Mutations in an antibody Fv against NAD(P)H-quinone oxidoreductase subunit I

The target is NAD(P)H-quinone oxidoreductase subunit I.

Target sequence: MGAAFPMQAANCKQPPGIIVPVVNLKRCEGKADCVPVCPENVFEVRRIDDADFQALGFMNRLKLRVHGMQVAYTPNADACRACGLCVKACPEHAITLTRR

Starting Fv, numbered sequentially along each chain: VH: QVQLVQSGAEVKKPGSSVKVSCKASGGTLKYSLVSWVRQAPGQGLEYLGWIIPYSGITKYNEKFKGRVTITADKSTSTAYMELSSLRSEDTAVYYCARPTDYPGGYNGGGYWGQGTMVTVSS VL: DVVMTQSPLSLPVTLGQPASISCRSSQSLGGEYLNNLLYWFQQRPGQSPRRLIYKVSNRDSGVPDRFSGSGSGTDFTLKISRVEAEDVGVYYCMQDLRGPGTFGQGTKLEIK

Backbone model:
Amino acid sequence: MGAAFPMQAANCKQPPGIIVPVVNLKRCEGKADCVPVCPENVFEVRRIDDADFQALGFMNRLKLRVHGMQVAYTPNADACRACGLCVKACPEHAITLTRR
Amino acid sequence: QVQLVQSGAEVKKPGSSVKVSCKASGGTLKYSLVSWVRQAPGQGLEYLGWIIPYSGITKYNEKFKGRVTITADKSTSTAYMELSSLRSEDTAVYYCARPTDYPGGYNGGGYWGQGTMVTVSS
Amino acid sequence: DVVMTQSPLSLPVTLGQPASISCRSSQSLGGEYLNNLLYWFQQRPGQSPRRLIYKVSNRDSGVPDRFSGSGSGTDFTLKISRVEAEDVGVYYCMQDLRGPGTFGQGTKLEIK
Repeated sequence: MGAAFPMQAANCKQPPGIIVPVVNLKRCEGKADCVPVCPENVFEVRRIDDADFQALGFMNRLKLRVHGMQVAYTPNADACRACGLCVKACPEHAITLTRR
Repeated sequence: QVQLVQSGAEVKKPGSSVKVSCKASGGTLKYSLVSWVRQAPGQGLEYLGWIIPYSGITKYNEKFKGRVTITADKSTSTAYMELSSLRSEDTAVYYCARPTDYPGGYNGGGYWGQGTMVTVSS
Repeated sequence: DVVMTQSPLSLPVTLGQPASISCRSSQSLGGEYLNNLLYWFQQRPGQSPRRLIYKVSNRDSGVPDRFSGSGSGTDFTLKISRVEAEDVGVYYCMQDLRGPGTFGQGTKLEIK
């Protein structure tokens, strides 16, 4: 099962909330390029929740401490229309589009 | 501390184009949104658009209908704003801006260039 | 286009007193999950603009805590709890809903 679905020709908007972005917290460094590019304001970059941090392996926790503990969350994923701009914008390739 | 240094003042004739540069020192523009804003004499601020230099993704204010082009050169940490088909009402100070490092990494952030006066007159 | 309307446009304030600037958008800037993409900027005389507040209520680094922002939907407010001489300047709200933003007209704050 792919982590993302290819956009059809002409990049027509999808119904909201069907195909949504998923952030790989092991890759995300909090650079926040996903935030300004999202037309539906899906993303929030903030300090990682303690539970999510503890779920990471030792090396990934160390990496996050170096980068200031910031990761992207998708609190407004229900509004995502699968345009793919966040995937293109992320320099760490931390974002995929996935059917939920 | 990041400094944004813009190119010098320009005097242009109607119908010509201007290209203003914005160079970062003490940091990089590669991962940061770069915004362009202008201010006509005695007037308020008007947003032109932005670029994410890493990806090349841009967004423009529709008011300008393709007259504005924003580009960036990641290797020189320099962003550019070109405004074509200049009119007298384009006379303004043009600013670039970059957010502070996260968590303030949202649009219109804490570092602004000194401004570039562009005067359009016949 | 989203139109941002500020009130008042001119705001004389006695030093040490509170100040309040209102900003209203022509369209809702968001619901519970949209973070209301509303920003406040300060432009001191002869200087470049400076962002004070992002996403309604978050102060940028180095912004004194006497500045606070609040609001949601269409109605937003910037408050200065005690105005200081250095606060003189023009204040702008800006929205960034679905594109490059639009600014309010500006509110000129003066010490009287």

Every structure and binding outcome here is a computational prediction, and none comes from measurement.

Step 1 makes VH S55->M/VL L34->Q. The CDR-H2 serine rests against target K88, and the CDR-L1 leucine against target N76. The pair is predicted to reduce affinity compared with the starting design, which remains the running best. The variant has no reliable bound pose, so its contacts cannot explain the loss.

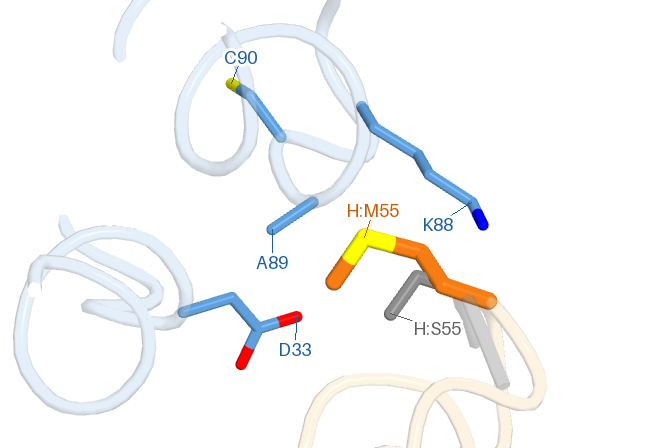
VH S55->M overlaid on the earlier pose, with the old side chain gray, the new one orange and target D33, K88, A89 and C90 blue. Each close-up shows one of several predicted models, with close polar atoms joined by dashes; only those that persist from model to model count as bonds in the text.

Step 2 makes VH L33->I/VL L97->I. The CDR-H1 leucine sits on target P36, while the CDR-L3 leucine grazes target N41. One would expect this variant to bind more weakly than the running best. Its placement is uncertain. Isoleucine branches closer to the backbone than leucine, which may fit poorly at either site.

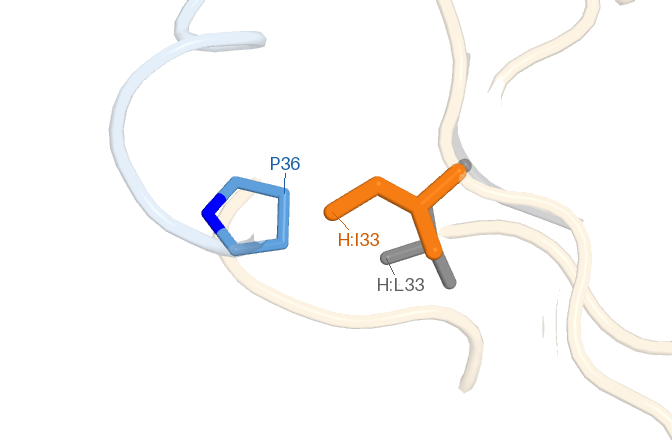
VH L33->I overlaid on the earlier pose beside target P36.

Step 3 replaces three aromatics through VH W50->Q/Y54->W/Y106->I. In CDR-H2, VH W50 covers target P36 and V37, and VH Y54 meets target P91. In CDR-H3, VH Y106 touches target V35 and hydrogen-bonds to the backbone of target V45. The predicted effect is a weaker interaction, with no settled pose. Losing the tryptophan over a nonpolar patch is a plausible cause, though it is not isolated.

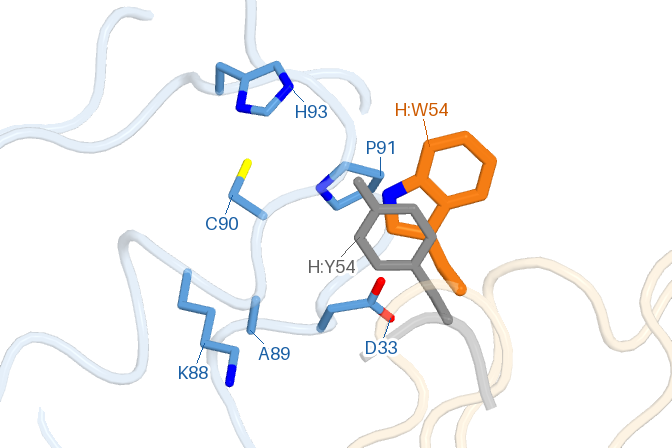
VH Y54->W near target C90, P91 and H93.

Step 4 makes VH S55->N/VH Y102->W/VL Y33->F. The old residues respectively contact target K88, lie against target Q70 and brush target P75. In the prediction, this binder holds the target less well than the running best. No dependable complex emerges to show which mutation is responsible.

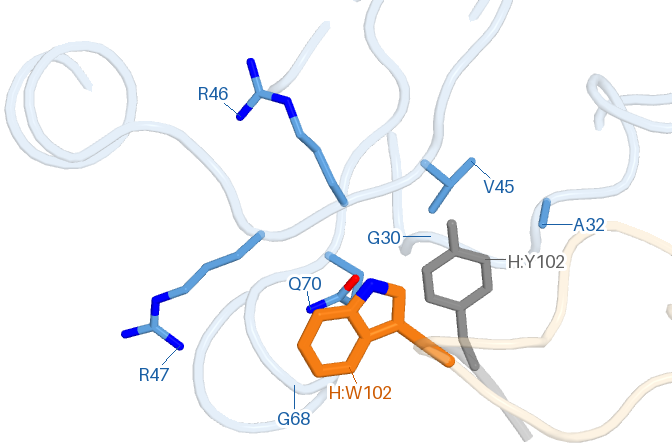
VH Y102->W overlaid on the earlier pose near target V45, G68 and Q70.

Step 5 makes VH I52->G/Y102->F, where the CDR-H2 isoleucine meets target D33 and the CDR-H3 tyrosine meets target Q70. Compared with the running best, the pair is predicted to reduce affinity. The new contacts are unresolved, but glycine may leave a gap and loosen its loop.

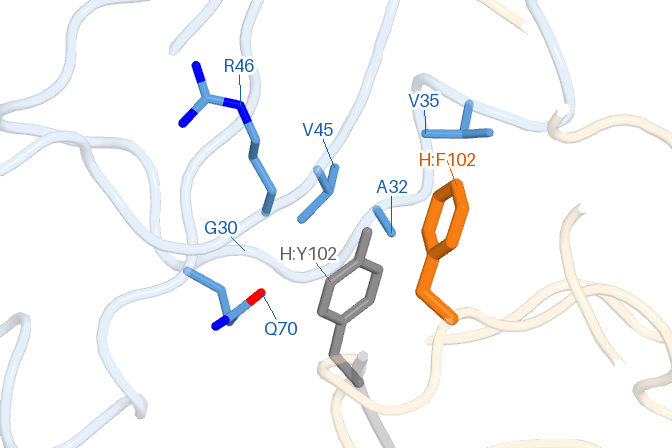
VH Y102->F overlaid on the earlier pose near target V45 and Q70.

Step 6 makes VH Y31->G/VH W50->R/VL Y33->H. VH Y31, in CDR-H1, lies against target K31 and P91, VH W50 covers target P36 and V37, and VL Y33 skims target P75. One would expect weaker binding than with the running best. No clear pose results. A charged arginine may suit the proline and valine poorly, although the other mutations could also contribute.

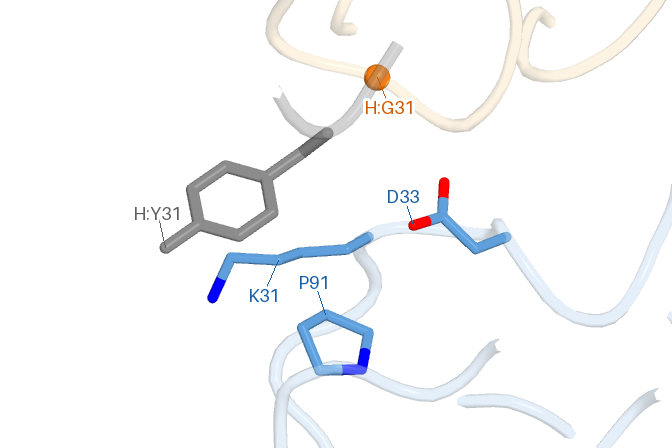
VH Y31->G overlaid on the earlier pose beside target K31, D33 and P91.

Step 7 makes VH Y31->W alone, changing the ring that meets target K31 and P91. The modelled effect is to weaken the interaction. The variant cannot be placed reliably, perhaps because the larger indole does not fit this site.

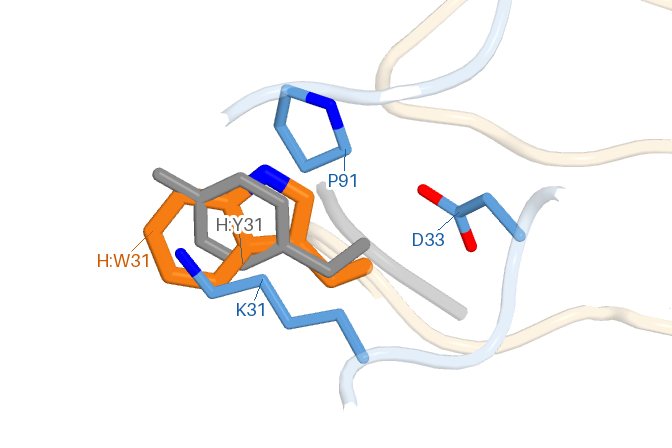
VH Y31->W beside target K31, D33 and P91.

Step 8 makes VH S55->R/Y106->P, replacing the serine beside target K88 and the tyrosine that engages target V35 and V45. This binder is predicted to hold the target less well than the running best. Its pose is undetermined. Arginine may repel the target lysine, and proline may reshape CDR-H3.

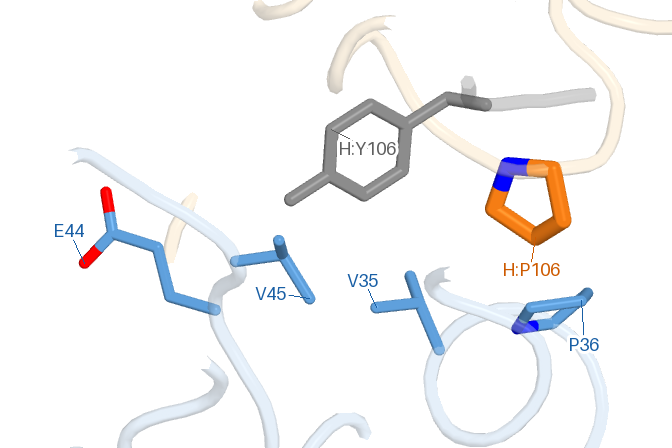
VH Y106->P overlaid on the earlier pose near target V35, P36 and V45.

Step 9 makes VH Y31->E/Y106->W. The first tyrosine contacts target K31 and P91, and the second target V35 and V45. The pair is predicted to reduce affinity, so the starting design is still the running best. Glutamate could in principle pair with the target lysine, but no trustworthy pose supports this or explains the loss.

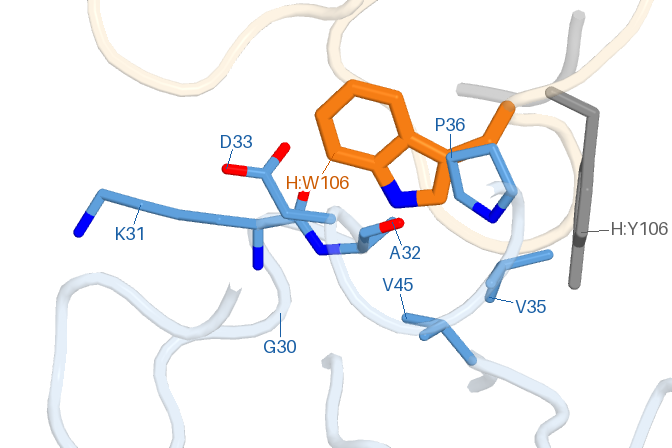
VH Y106->W overlaid on the earlier pose near target A32, V35 and V45.

Step 10 makes VH Y31->H/Y54->H. Both tyrosines touch target P91, and the first also touches target K31. One would expect this variant to bind more tightly than the running best, and both mutations are carried forward. VH H54 keeps the contact with target P91, while VH H31 has no persistent partner. These contacts do not account for the gain, and neither histidine can be credited alone.

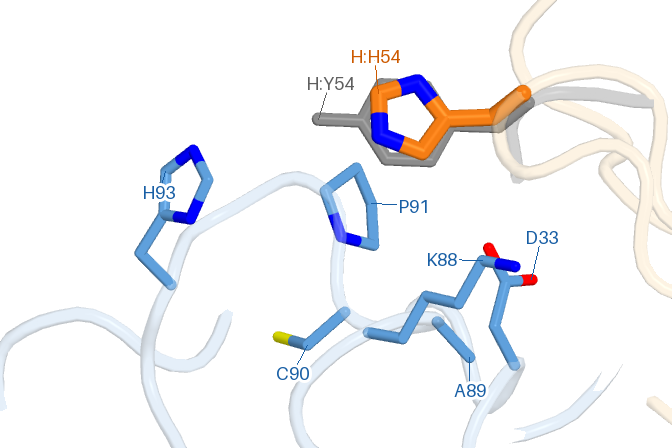
VH Y54->H near target C90, P91 and H93.

Step 11 makes VH H54->Y/Y102->P/Y106->F. In the running best, VH H54 rests on target P91, VH Y102 only grazes target H67 and Q70, and VH Y106 lies against target A32, V35 and V45. The predicted effect is a stronger interaction, and the variant becomes the running best.

The restored VH Y54 contacts target C90 and P91 and hydrogen-bonds to target H93. VH F106 retains target A32 and V35, nonpolar residues that should suit a ring without a hydroxyl. VH P102 makes no lasting contact but may stiffen CDR-H3. Elsewhere, VH K30 gains a hydrogen bond to the backbone of target E29 and a contact with target G30. The share of each mutation is unknown.

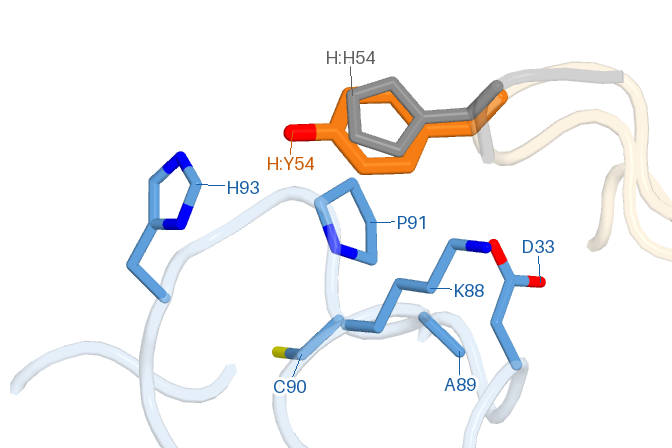
VH H54->Y near target C90, P91 and H93.

Step 12 makes VH L33->Y/P103->L. The leucine sits on target P36, and the CDR-H3 proline against target V45 and Q70. This binder is predicted to hold the target far less well than the running best, and it has no well-defined pose. The tyrosine may crowd target P36, or the loop may depend on the rigidity of proline.

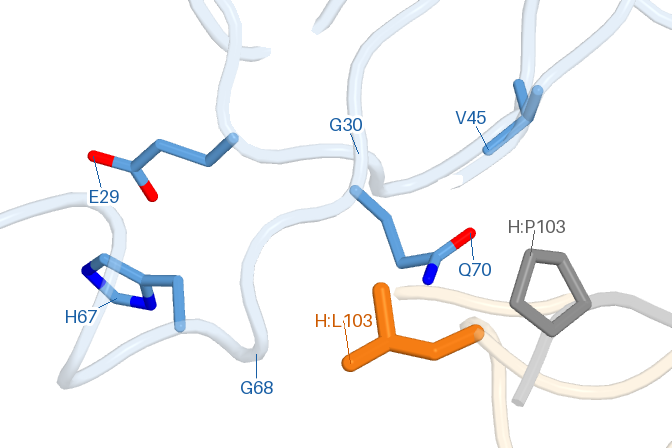
VH P103->L near target V45, H67 and Q70.

Step 13 makes VH P103->F/VL N36->Y/VL L97->H. VH P103 contacts target V45 and Q70, VL N36 has no regular partner on the target, and VL L97 touches target N41 and hydrogen-bonds to it through its own backbone. The set is predicted to reduce affinity sharply compared with the running best. The contacts are unresolved, though three new aromatic rings may be too bulky to accommodate.

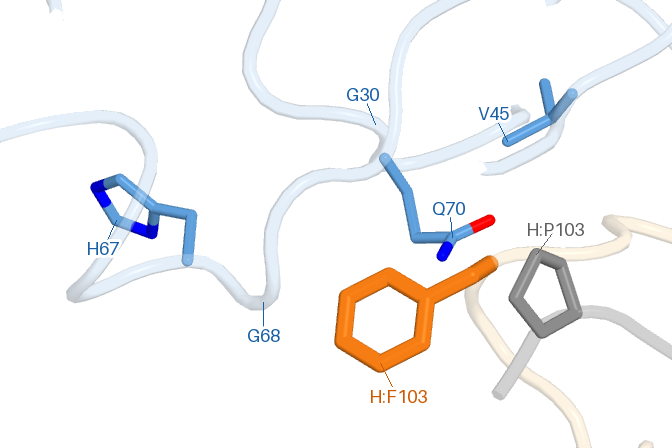
VH P103->F near target V45, H67 and Q70.

Step 14 makes VH I52->W/VL L34->T. The isoleucine lies against target D33 and P36, while the leucine lightly touches target E40, N41 and N76. One would expect much weaker binding than with the running best. No reliable arrangement is found. Tryptophan may overfill the space at VH 52, but its effect is not separated from that of the threonine.

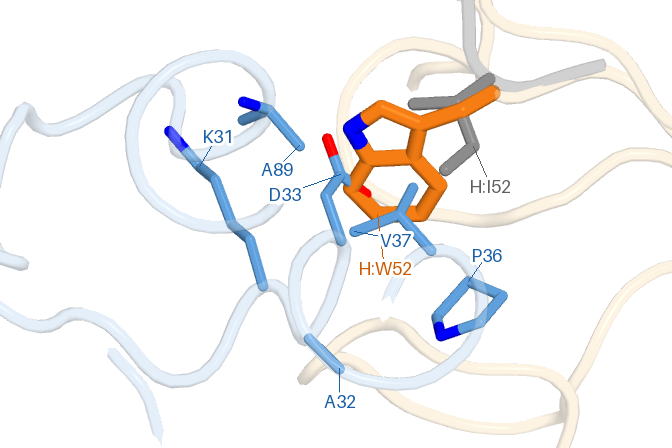
VH I52->W overlaid on the earlier pose near target D33, P36 and V37.

Step 15 makes VH Y54->L/P103->N. The tyrosine meets target C90 and P91 and hydrogen-bonds to target H93, and the proline meets target V45 and Q70. The computed effect is a far weaker interaction, with an uncertain pose. Leucine cannot supply that hydrogen bond. Every variant replacing VH P103 also fares badly, which suggests that the proline matters, although it is never changed alone.

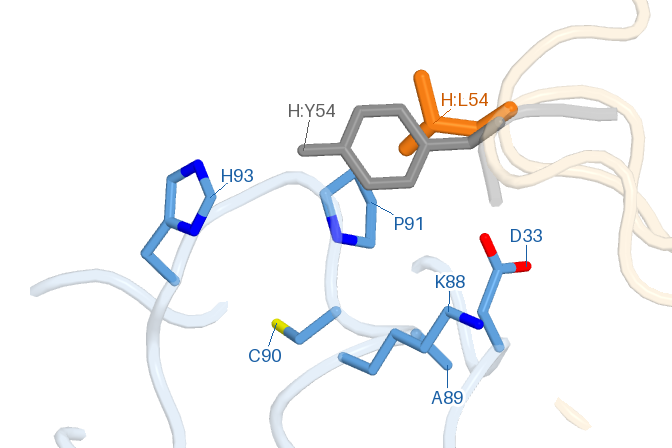
VH Y54->L overlaid on the earlier pose near target C90, P91 and H93.

Step 16 makes VH I52->N alone, at the contact with target D33 and P36. This binder is predicted to hold the target far less well than the running best. No dependable pose remains. Asparagine is similar in length but polar, so the site probably needs nonpolar packing despite the neighbouring target aspartate.

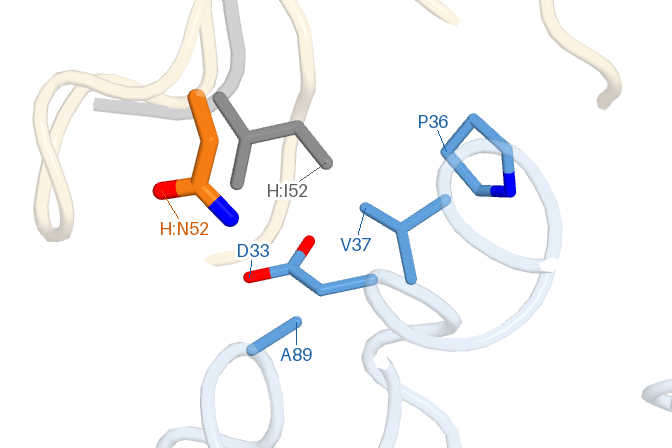
VH I52->N overlaid on the earlier pose near target D33, P36, V37 and A89.

Step 17 makes VH S32->I, replacing a CDR-H1 serine that hydrogen-bonds to target D33. Compared with the running best, the mutation is predicted to reduce affinity. The isoleucine loses that bond and only brushes target K31 and D33. VH K30 also loses its contact with target G30 and its hydrogen bonds to the backbones of target E29 and H67. A new salt bridge between VL R98 and target E40 apparently does not compensate. The small, polar serine probably helps seat this loop on the target.

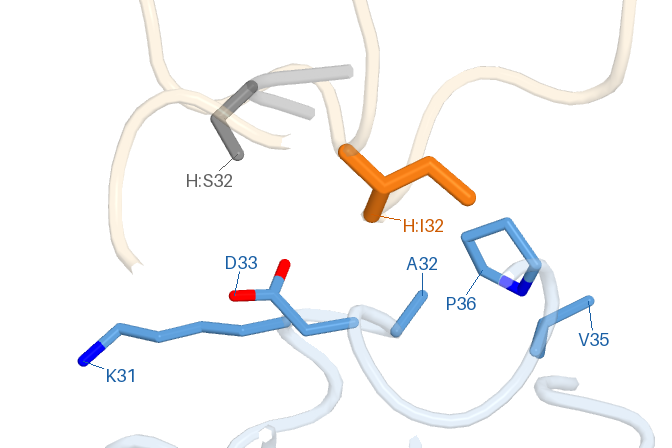
VH S32->I near target K31, A32 and D33, with the old binder overlaid on the new pose.

Step 18 makes VH I52->L alone, again at the contact with target D33 and P36. One would expect this variant to bind much more tightly than the running best, and the mutation is kept. Leucine touches the same target residues, while VH Y54 gains a contact with target K31 and VH S55 with target A89. Moving the branch away from the backbone may let CDR-H2 settle closer. A need for a medium-sized nonpolar side chain of a particular shape would also fit the losses in the glycine, tryptophan and asparagine variants.

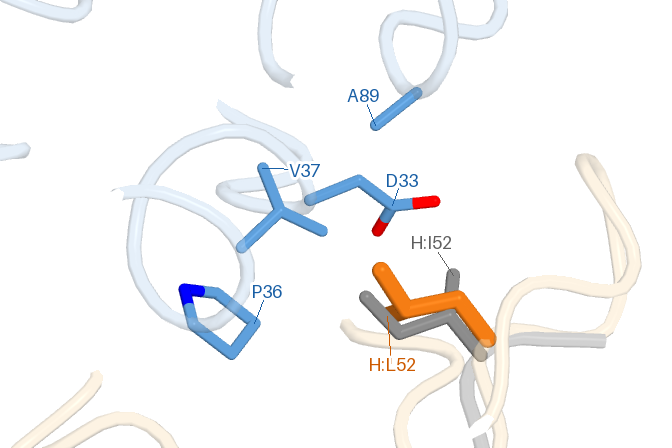
VH I52->L near target D33, P36, V37 and A89.

The best design overall comes from step 18. It differs from the start by VH Y31->H/I52->L/Y102->P/Y106->F and is predicted to bind far more tightly, with a well-defined interface.

Final Fv: VH: QVQLVQSGAEVKKPGSSVKVSCKASGGTLKHSLVSWVRQAPGQGLEYLGWILPYSGITKYNEKFKGRVTITADKSTSTAYMELSSLRSEDTAVYYCARPTDPPGGFNGGGYWGQGTMVTVSS VL: DVVMTQSPLSLPVTLGQPASISCRSSQSLGGEYLNNLLYWFQQRPGQSPRRLIYKVSNRDSGVPDRFSGSGSGTDFTLKISRVEAEDVGVYYCMQDLRGPGTFGQGTKLEIK

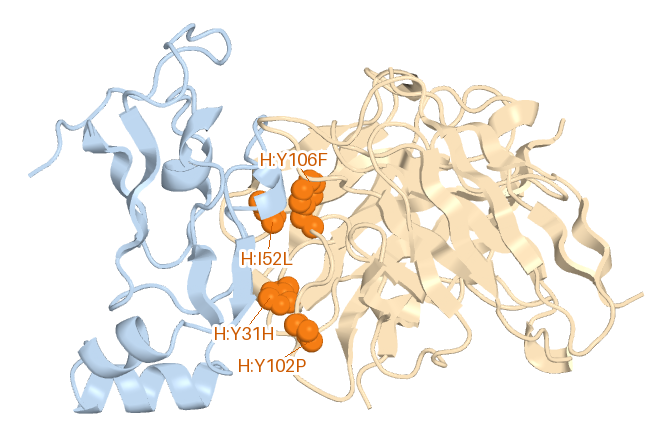
The whole final complex, with the target pale blue, the binder pale orange and the side chains that differ from the start as orange spheres.

The predictions favor an interface carried by VH and centred on the nonpolar target stretch V35, P36 and V37. VH L33, W50, L52 and F106 all meet target P36, with VH W50 extending to target V37 and VH F106 to target V35. Leucine at VH 52 is the best-supported choice, since its gain is isolated. Alongside, VH I57 covers target V37, K88 and A89, the small VH S55 meets target A89, and the aromatic VH Y54 spans target K31 and P91. The compact VH P103 rests on target V45.

In CDR-H1, the predictions also favor hydrogen-bonding residues: VH S32 bonds to target D33, VH H31 to the backbone of target K31, and VH K30 to the backbone of target H67. Single mutations argue against asparagine at VH 52, isoleucine at VH 32 and tryptophan at VH 31. With less certainty, combined mutations argue against glycine or tryptophan at VH 52, larger side chains at VH 55, and replacing VH L33, W50 or P103.